# Design review: a helical minibinder against a Clostridium recombinase

The target was a recombinase family protein from Clostridium gasigenes, possibly a single domain of it. The site combined the largely hydrophobic face of its C-terminal helix with neighboring loops rich in charged and polar residues.

Target sequence: MIGIYVKANDLVSENEQANFCEKGLKSDEKSKTTIYSDIGNCRIELKNLIENVKAGKIKKVICSELSRFSRRNNEIIELLDIFNENNVRLVINNEDIDYSIMKRVILDINEIKTT

The starting binder had 90 residues and met the site with its first and third helices.

Starting sequence: DRLYEIYERIFDRAFKRLFRRIAPRLSPRERRRFDRRMDRGKRAFEALLEDLADDLDDNEDDILAFIRELVVDVIIDVKRDLADDADDDQ

Predicted structure:
Amino acid sequence: MIGIYVKANDLVSENEQANFCEKGLKSDEKSKTTIYSDIGNCRIELKNLIENVKAGKIKKVICSELSRFSRRNNEIIELLDIFNENNVRLVINNEDIDYSIMKRVILDINEIKTT
Amino acid sequence: DRLYEIYERIFDRAFKRLFRRIAPRLSPRERRRFDRRMDRGKRAFEALLEDLADDLDDNEDDILAFIRELVVDVIIDVKRDLADDADDDQ
């Protein structure tokens, strides 16, 4: 199953993000895709997505940008570890993400923050 | 002043580490594109810091997320350039 995550302030923006993420889907992937949408200041659907990832139900996660998951770099690192440990392909802006490169960049930012 | 310098150092190190990871795969043309993207990103980042001037410590999460998203944008652009350059320019 494929999970699209959307974080938006209203239904119009939600639809636009979902459409953007759907552009990268192959024809045989549309029927295997679930959209997880959080509107406003909530994270209920992100939590549901993560639960399904940990249960082994999702093999690809698609999002328009990392900031949709969180502004906090520590939370992004934790999420990348969860996806990597569960063999999930992460797609951002319709491109596959290399976890080692992404995590290294974010860890460097965090390391300077603590000094 | 000190926070401004810290954030600029974070920016420079993030791009230096990105460059070291990808540099063996870059043609001279791709290297020039990387440098231009980095220069544009740095100018946008400096403008953000100037806008936030008196509130740098109150906006740390937004500043660090801005650096992250600039780096991610460059990673994606370079990946697309490498795919486009398969026999395209050769």

All structures and binding outcomes here were computed, and none was measured. Each step applied one or more swaps to the running best, and only improvements were carried forward.

## Helix 3 and the edges of the site

The first step put tyrosine in place of both Arg2 and Glu60, serine in place of Asp62 and arginine in place of Leu64. Arg2 had no regular partner, while Glu60 lay against the target's Lys113, Asp62 paired with its Arg71 and Leu64 covered its Ile109. The resulting complex was predicted to be far looser than the starting one, and no reliable binding arrangement emerged. Removing two acids and bringing a charge to a hydrophobic contact could both have hurt.

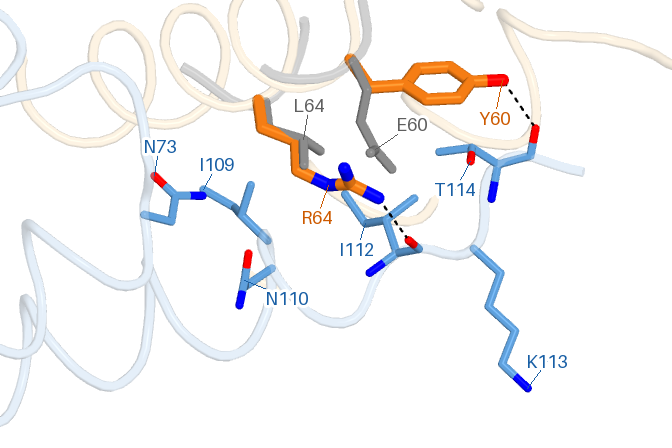
Arginine in place of Leu64 and tyrosine in place of Glu60 are shown near the target's Ile109 and Lys113, with old side chains gray, new ones orange and target residues blue. In every panel, a dashed line is a polar contact in that particular model; some don't hold up in repeat predictions, and the text doesn't count them.

Next came alanine in place of Arg9, which grazed the target's Ile112, and tyrosine in place of Val72, which rested on its Met102. Taken together, the swaps appeared to favor binding in the model, and both were kept. The binder shifted, and its Tyr72 reached the target's Ile97, Ile101 and Met102 while hydrogen bonding to the backbone of Asp98. Backbone hydrogen bonds to the target's Ser67 and Ser70 were lost. Since Ala9 made no lasting contact, the larger ring was the likelier contributor, though it was not tested alone.

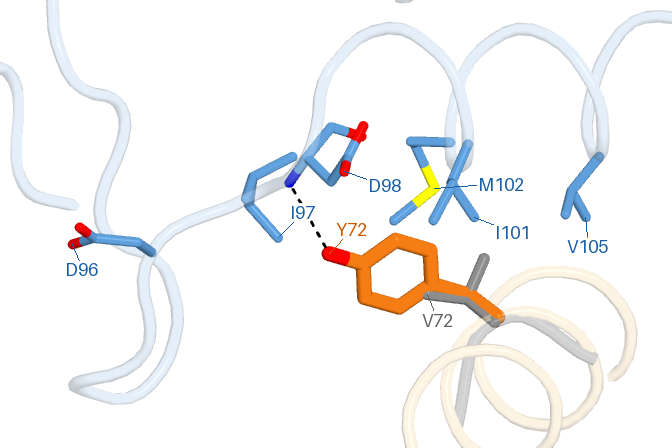
Tyrosine in place of Val72 is shown by the target's Ile97, Asp98, Ile101 and Met102, with the old binder laid onto the new pose.

The following step put asparagine in place of Ala65, which only brushed the target's Ser67. After this swap, the binder showed a predicted gain in affinity over the running best, and the swap stayed. Asn65 hydrogen bonded to the backbone of the target's Arg71, suggesting that an amide suited this polar loop better than a methyl group.

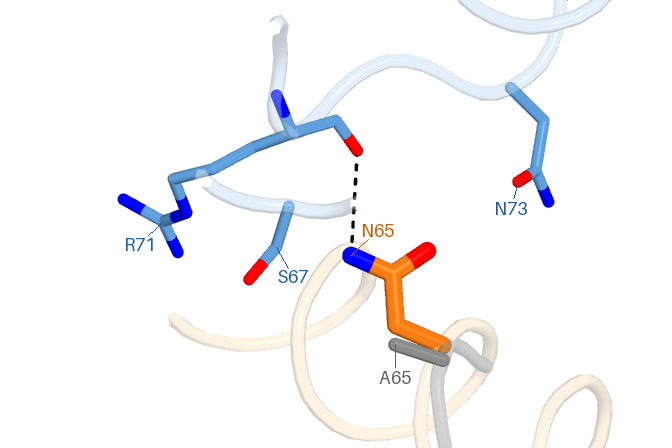
Asparagine in place of Ala65 is shown beside the target's Ser67, Arg71 and Asn73.

## Helix 1 along the target's C-terminal helix

Serine in place of Asp1, histidine in place of Ile6 and valine in place of Ile10 came together. Of the old residues, only Ile10 had a steady partner, the target's Ile112. The set was computed to be favorable for binding and was retained. Val10 kept that contact, His6 lightly touched the target's Lys113, and Ser1 stayed free. The binder's Leu64 gained packing against the target's Ile109, while its Glu60 lost a salt bridge to the target's Lys113. These mixed changes did not clearly explain the gain.

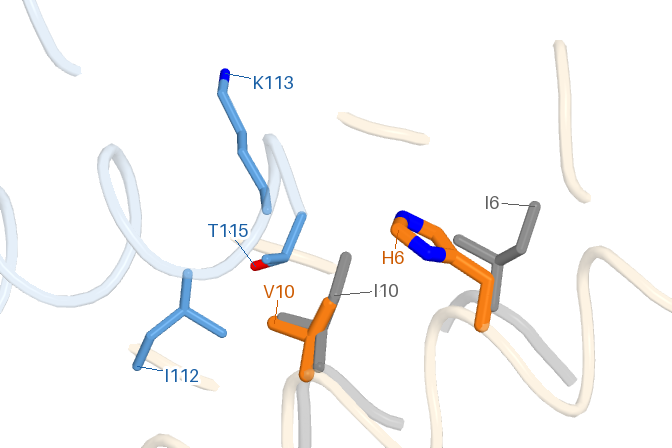
Valine in place of Ile10 and histidine in place of Ile6 are shown near the target's Ile112, Lys113 and Thr115.

Tryptophan was then tried in place of Arg21, which paired with the target's Asp108 but sat near its like-charged Arg104. The modelled complex was likely looser than with the running best. Trp21 barely reached Arg104, so the swap apparently gave up a salt bridge for little packing in return.

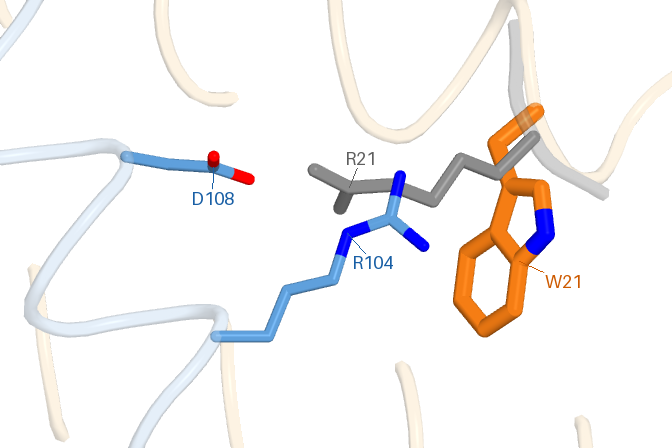
Tryptophan in place of Arg21 is shown with the target's Arg104 and Asp108.

## The central patch and its flanks

One step combined lysine in place of Ala14, leucine in place of Arg68 and arginine in place of Lys79. Ala14 grazed the target's Ile112, and Lys79 met its Asp98 and Ile101. Arg68 lay across the target's Leu66, Met102, Val105 and Ile106 and hydrogen bonded to its Asn73. As a group, the swaps appeared to strongly disfavor binding in the prediction. The binder could not be placed with confidence, so crowding at position 14 and lost reach at 68 remained only possibilities.

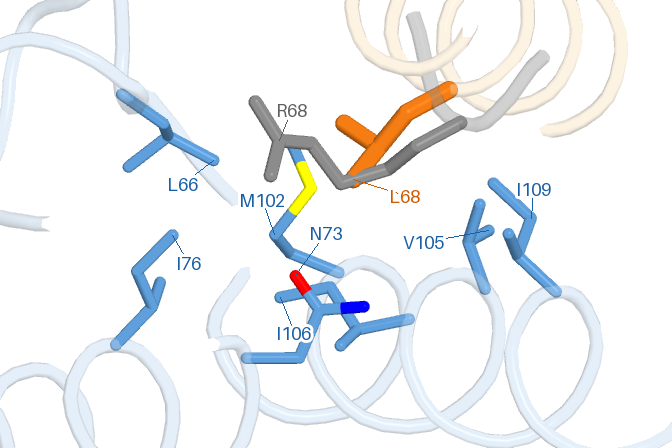
Leucine in place of Arg68 is shown among the target's Leu66, Asn73, Met102 and Ile106.

Another put proline in place of Ala14, glutamate in place of Asn65 and lysine in place of Arg68. Ala14 and Arg68 had the contacts just described, and Asn65 held the backbone of the target's Arg71. After these swaps, the binder showed a large loss in predicted affinity relative to the running best. No dependable pose was found. Proline may have disrupted helix 1, but its effect could not be separated from the others.

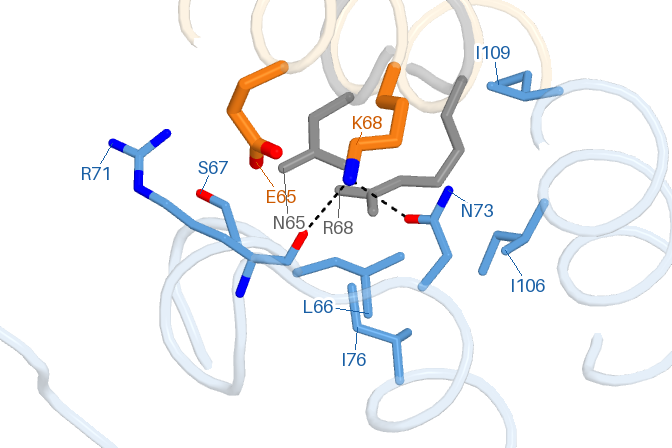
Lysine in place of Arg68 and glutamate in place of Asn65 are shown near the target's Leu66, Arg71 and Asn73.

Glycine in place of Ala14 was accompanied by valine in place of Leu64, phenylalanine in place of Tyr72 and isoleucine in place of Arg80. On the target, the old residues had respectively brushed Ile112, covered Ile109 and Lys113, engaged the region around Ile97, and paired with Glu95. The combination was predicted to be highly unfavorable for binding and gave no trustworthy complex. A more flexible helix, reduced packing and the missing hydroxyl and charge were all plausible causes.

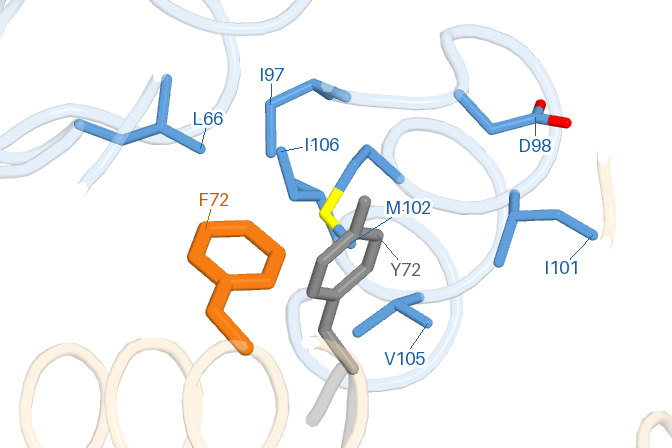
Phenylalanine in place of Tyr72 is shown by the target's Ile97, Asp98, Ile101 and Met102.

The next step put phenylalanine in place of Arg13, methionine in place of Arg21 and aspartate in place of Arg68. Arg13 had hydrogen bonded to the target's Thr115 and Ile112 backbone, Arg21 had paired with its Asp108, and Arg68 had spanned the central patch. The complex was expected to be much looser than with the running best, and its geometry was uncertain. A short acid among hydrophobic side chains was a reasonable suspect, since burying a charge is costly.

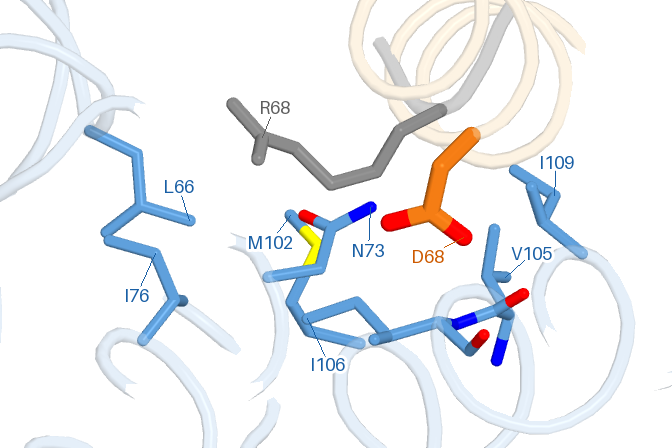
Aspartate in place of Arg68 is shown near the target's Leu66, Ile76 and Ile106, with the variant laid onto the earlier pose.

Then came arginine in place of Ala9, leucine in place of Arg13, and methionine in place of both Arg21 and Arg68. Ala9 had no regular partner, and the three arginines still made the contacts above. Taken together, these swaps appeared to favor binding in the model, and all were carried forward. Met68 nestled against the target's Leu66, Asn73, Ile76 and Ile106, Met21 against its Ile101 and Arg104, and Leu13 against its Ile112. The restored Arg9 made only glancing contact, and the binder's Asn65 and Tyr72 each lost a hydrogen bond to the target backbone. Flexible nonpolar side chains probably suited these surfaces, though no single swap could be credited.

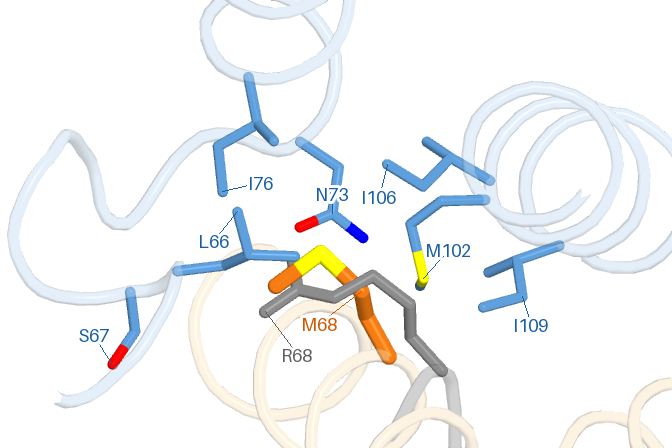
Methionine in place of Arg68 is shown among the target's Leu66, Asn73, Ile76 and Ile106.

## Around the target's Ile109 and Ile112

Threonine in place of Ala14 came with arginine in place of Pro28 and alanine in place of Val71. Ala14 skimmed the target's Ile109 and Ile112, Pro28 had no partner, and Val71 rested on the target's Val105. After the swaps, the binder showed a gain in computed affinity and became the running best. Thr14 packed against Ile109, Ala71 barely reached Val105, and Arg28 remained free. A slightly larger side chain at 14 may have filled a gap, but that was not isolated.

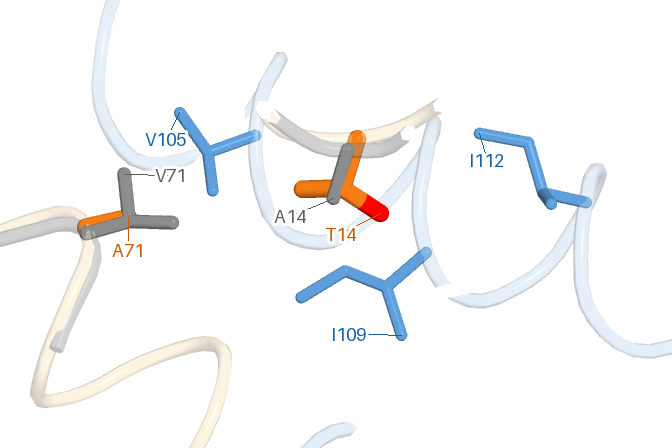
Threonine in place of Ala14 and alanine in place of Val71 are shown with the target's Val105, Ile109 and Ile112.

Leucine was tried in place of Arg17, which formed salt bridges with the target's Asp108 and Glu111 and leaned on its Ile112. The swap was predicted to be very unfavorable for binding. No convincing pose remained, most likely because leucine could not pair with either acid.

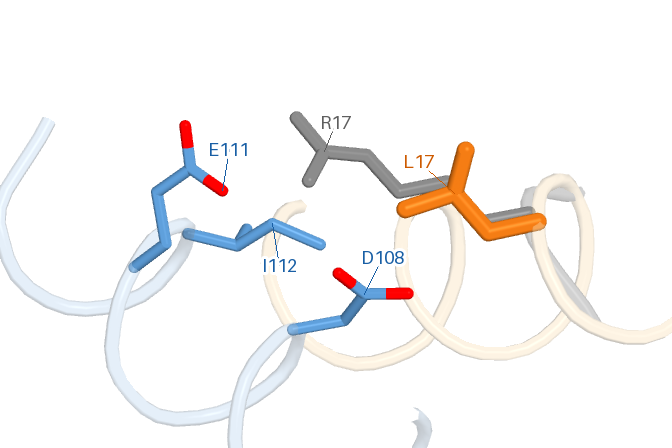
Leucine in place of Arg17 is shown by the target's Asp108, Glu111 and Ile112, with the variant laid onto the earlier pose.

Isoleucine in place of Val78 altered a residue with no steady partner on the target. The modelled complex was likely no different in tightness from the running best, which was left unchanged. Ile78 also stayed off the target, consistent with a conservative swap outside the interface.

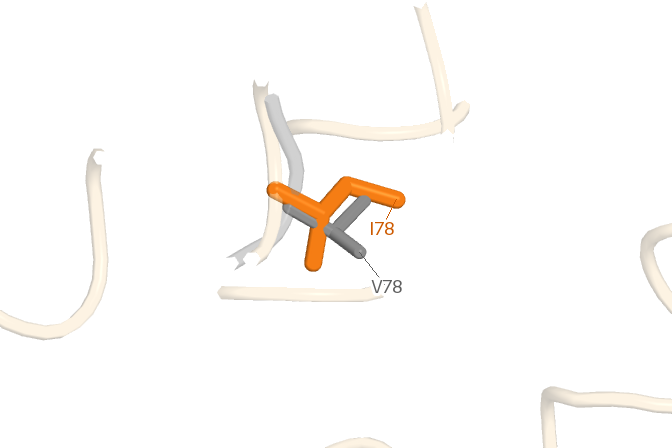
Isoleucine in place of Val78 is shown with no target residue close enough to draw.

Tryptophan was next put in place of Leu13, which lay against the target's Ile112. Taken on its own, it appeared to strongly disfavor binding in the prediction. Trp13 still touched Ile112, but the binder's Arg17 lost its contacts with the target's Glu111 and Ile112 and came near the target's positive Arg104. The bulky ring probably displaced this neighbor one helical turn away.

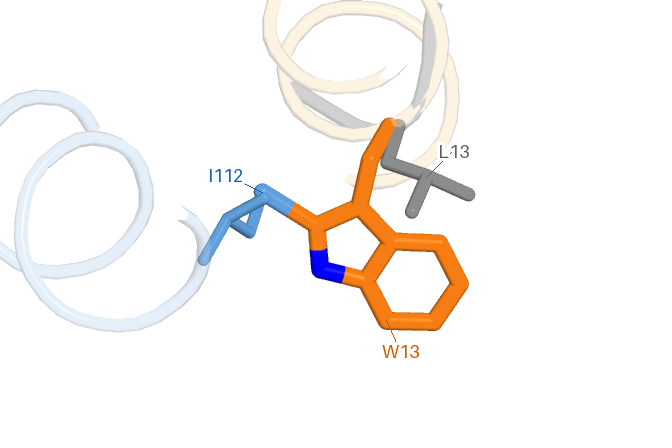
Tryptophan in place of Leu13 is shown against the target's Ile112.

Another step put tyrosine in place of Leu13, glutamine in place of both Thr14 and Ile67, and methionine in place of the binder's Ile76. Leu13 had covered the target's Ile112, Thr14 and Ile67 its Ile109, and Ile76 its Asn93 and Glu95. Afterward, the binder showed a steep loss in expected affinity relative to the running best, and its placement was unresolved. Another large ring at 13, or polar amides against Ile109, could have been responsible.

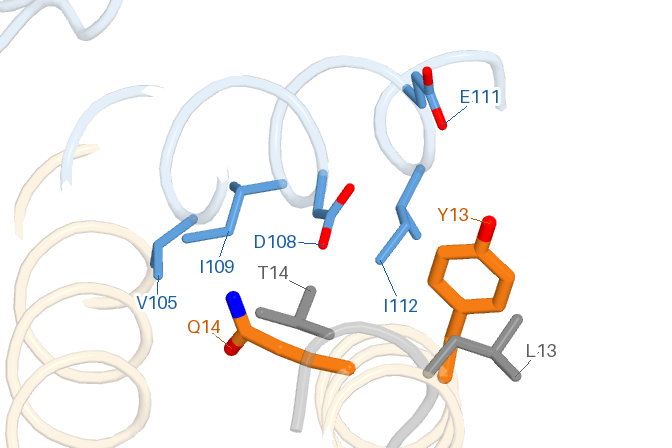
Glutamine in place of Thr14 and tyrosine in place of Leu13 are shown near the target's Asp108, Ile109 and Ile112.

## The target's basic loop

Tryptophan in place of Asp61 was paired with alanine in place of Asn65. Asp61 had formed a salt bridge with the target's Arg72, while Asn65 lay against its Arg71 and hydrogen bonded to its Asn73. The pair was computed to be strongly unfavorable for binding. No reliable complex emerged, plausibly because two polar attachments to this region vanished at once.

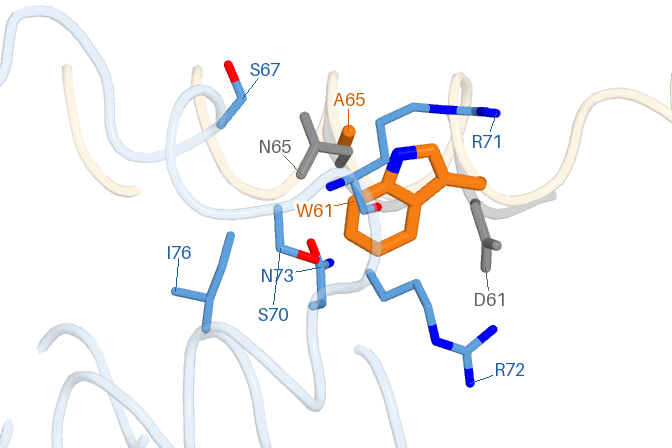
Alanine in place of Asn65 and tryptophan in place of Asp61 are shown by the target's Arg71, Arg72 and Asn73, with the variant laid onto the earlier pose.

## The whole interface

The best design came from the step that introduced Thr14, Arg28 and Ala71, and it was predicted to bind far better than the start, with a confidently modelled interface. It also carried Ser1, His6, Val10, Leu13, Met21, Asn65, Met68 and Tyr72.

Final sequence: SRLYEHYERVFDLTFKRLFRMIAPRLSRRERRRFDRRMDRGKRAFEALLEDLADDLDDNEDDILNFIMELAYDVIIDVKRDLADDADDDQ

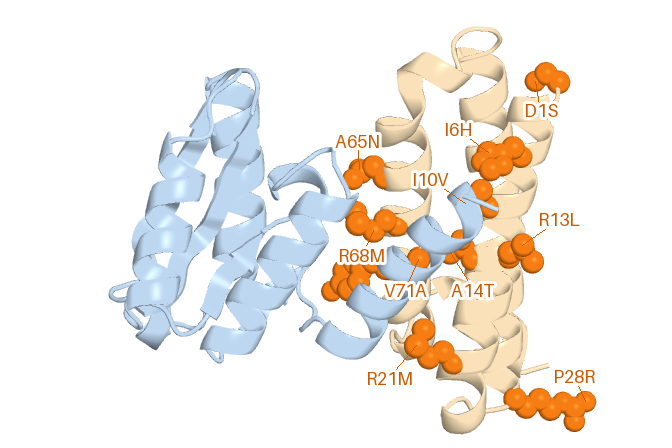
The final complex is shown with the target pale blue, the binder pale orange and side chains that differ from the start as orange spheres.

The predictions favored a hydrophobic center bordered by matched charges. Modestly sized side chains at binder positions 10, 13, 14, 64 and 67 covered the target's Ile109 and Ile112. A flexible methionine at 68 met the target's Leu66 and Ile106, and another at 21 met its Ile101. Tyrosine at 72 ended up against the target's Ile92, Ile97 and Met102, hydrogen bonding to the backbone of Ile92 and Glu95. Most of these preferences rested on combined swaps.

Single swaps gave the clearest support to arginine at 17, facing the target's Asp108 and Glu111, and to asparagine at 65 beside its basic loop. The favored design also kept acids at 61 and 62 opposite the target's Arg72 and Arg71, and arginine at 80 opposite its Glu95. The predictions argued against removing the charge at 17 and against tryptophan at 13 or 21. Less certainly, they disfavored helix-breaking or long polar residues at 14, polar residues at 64 and 67, and an acid at 68.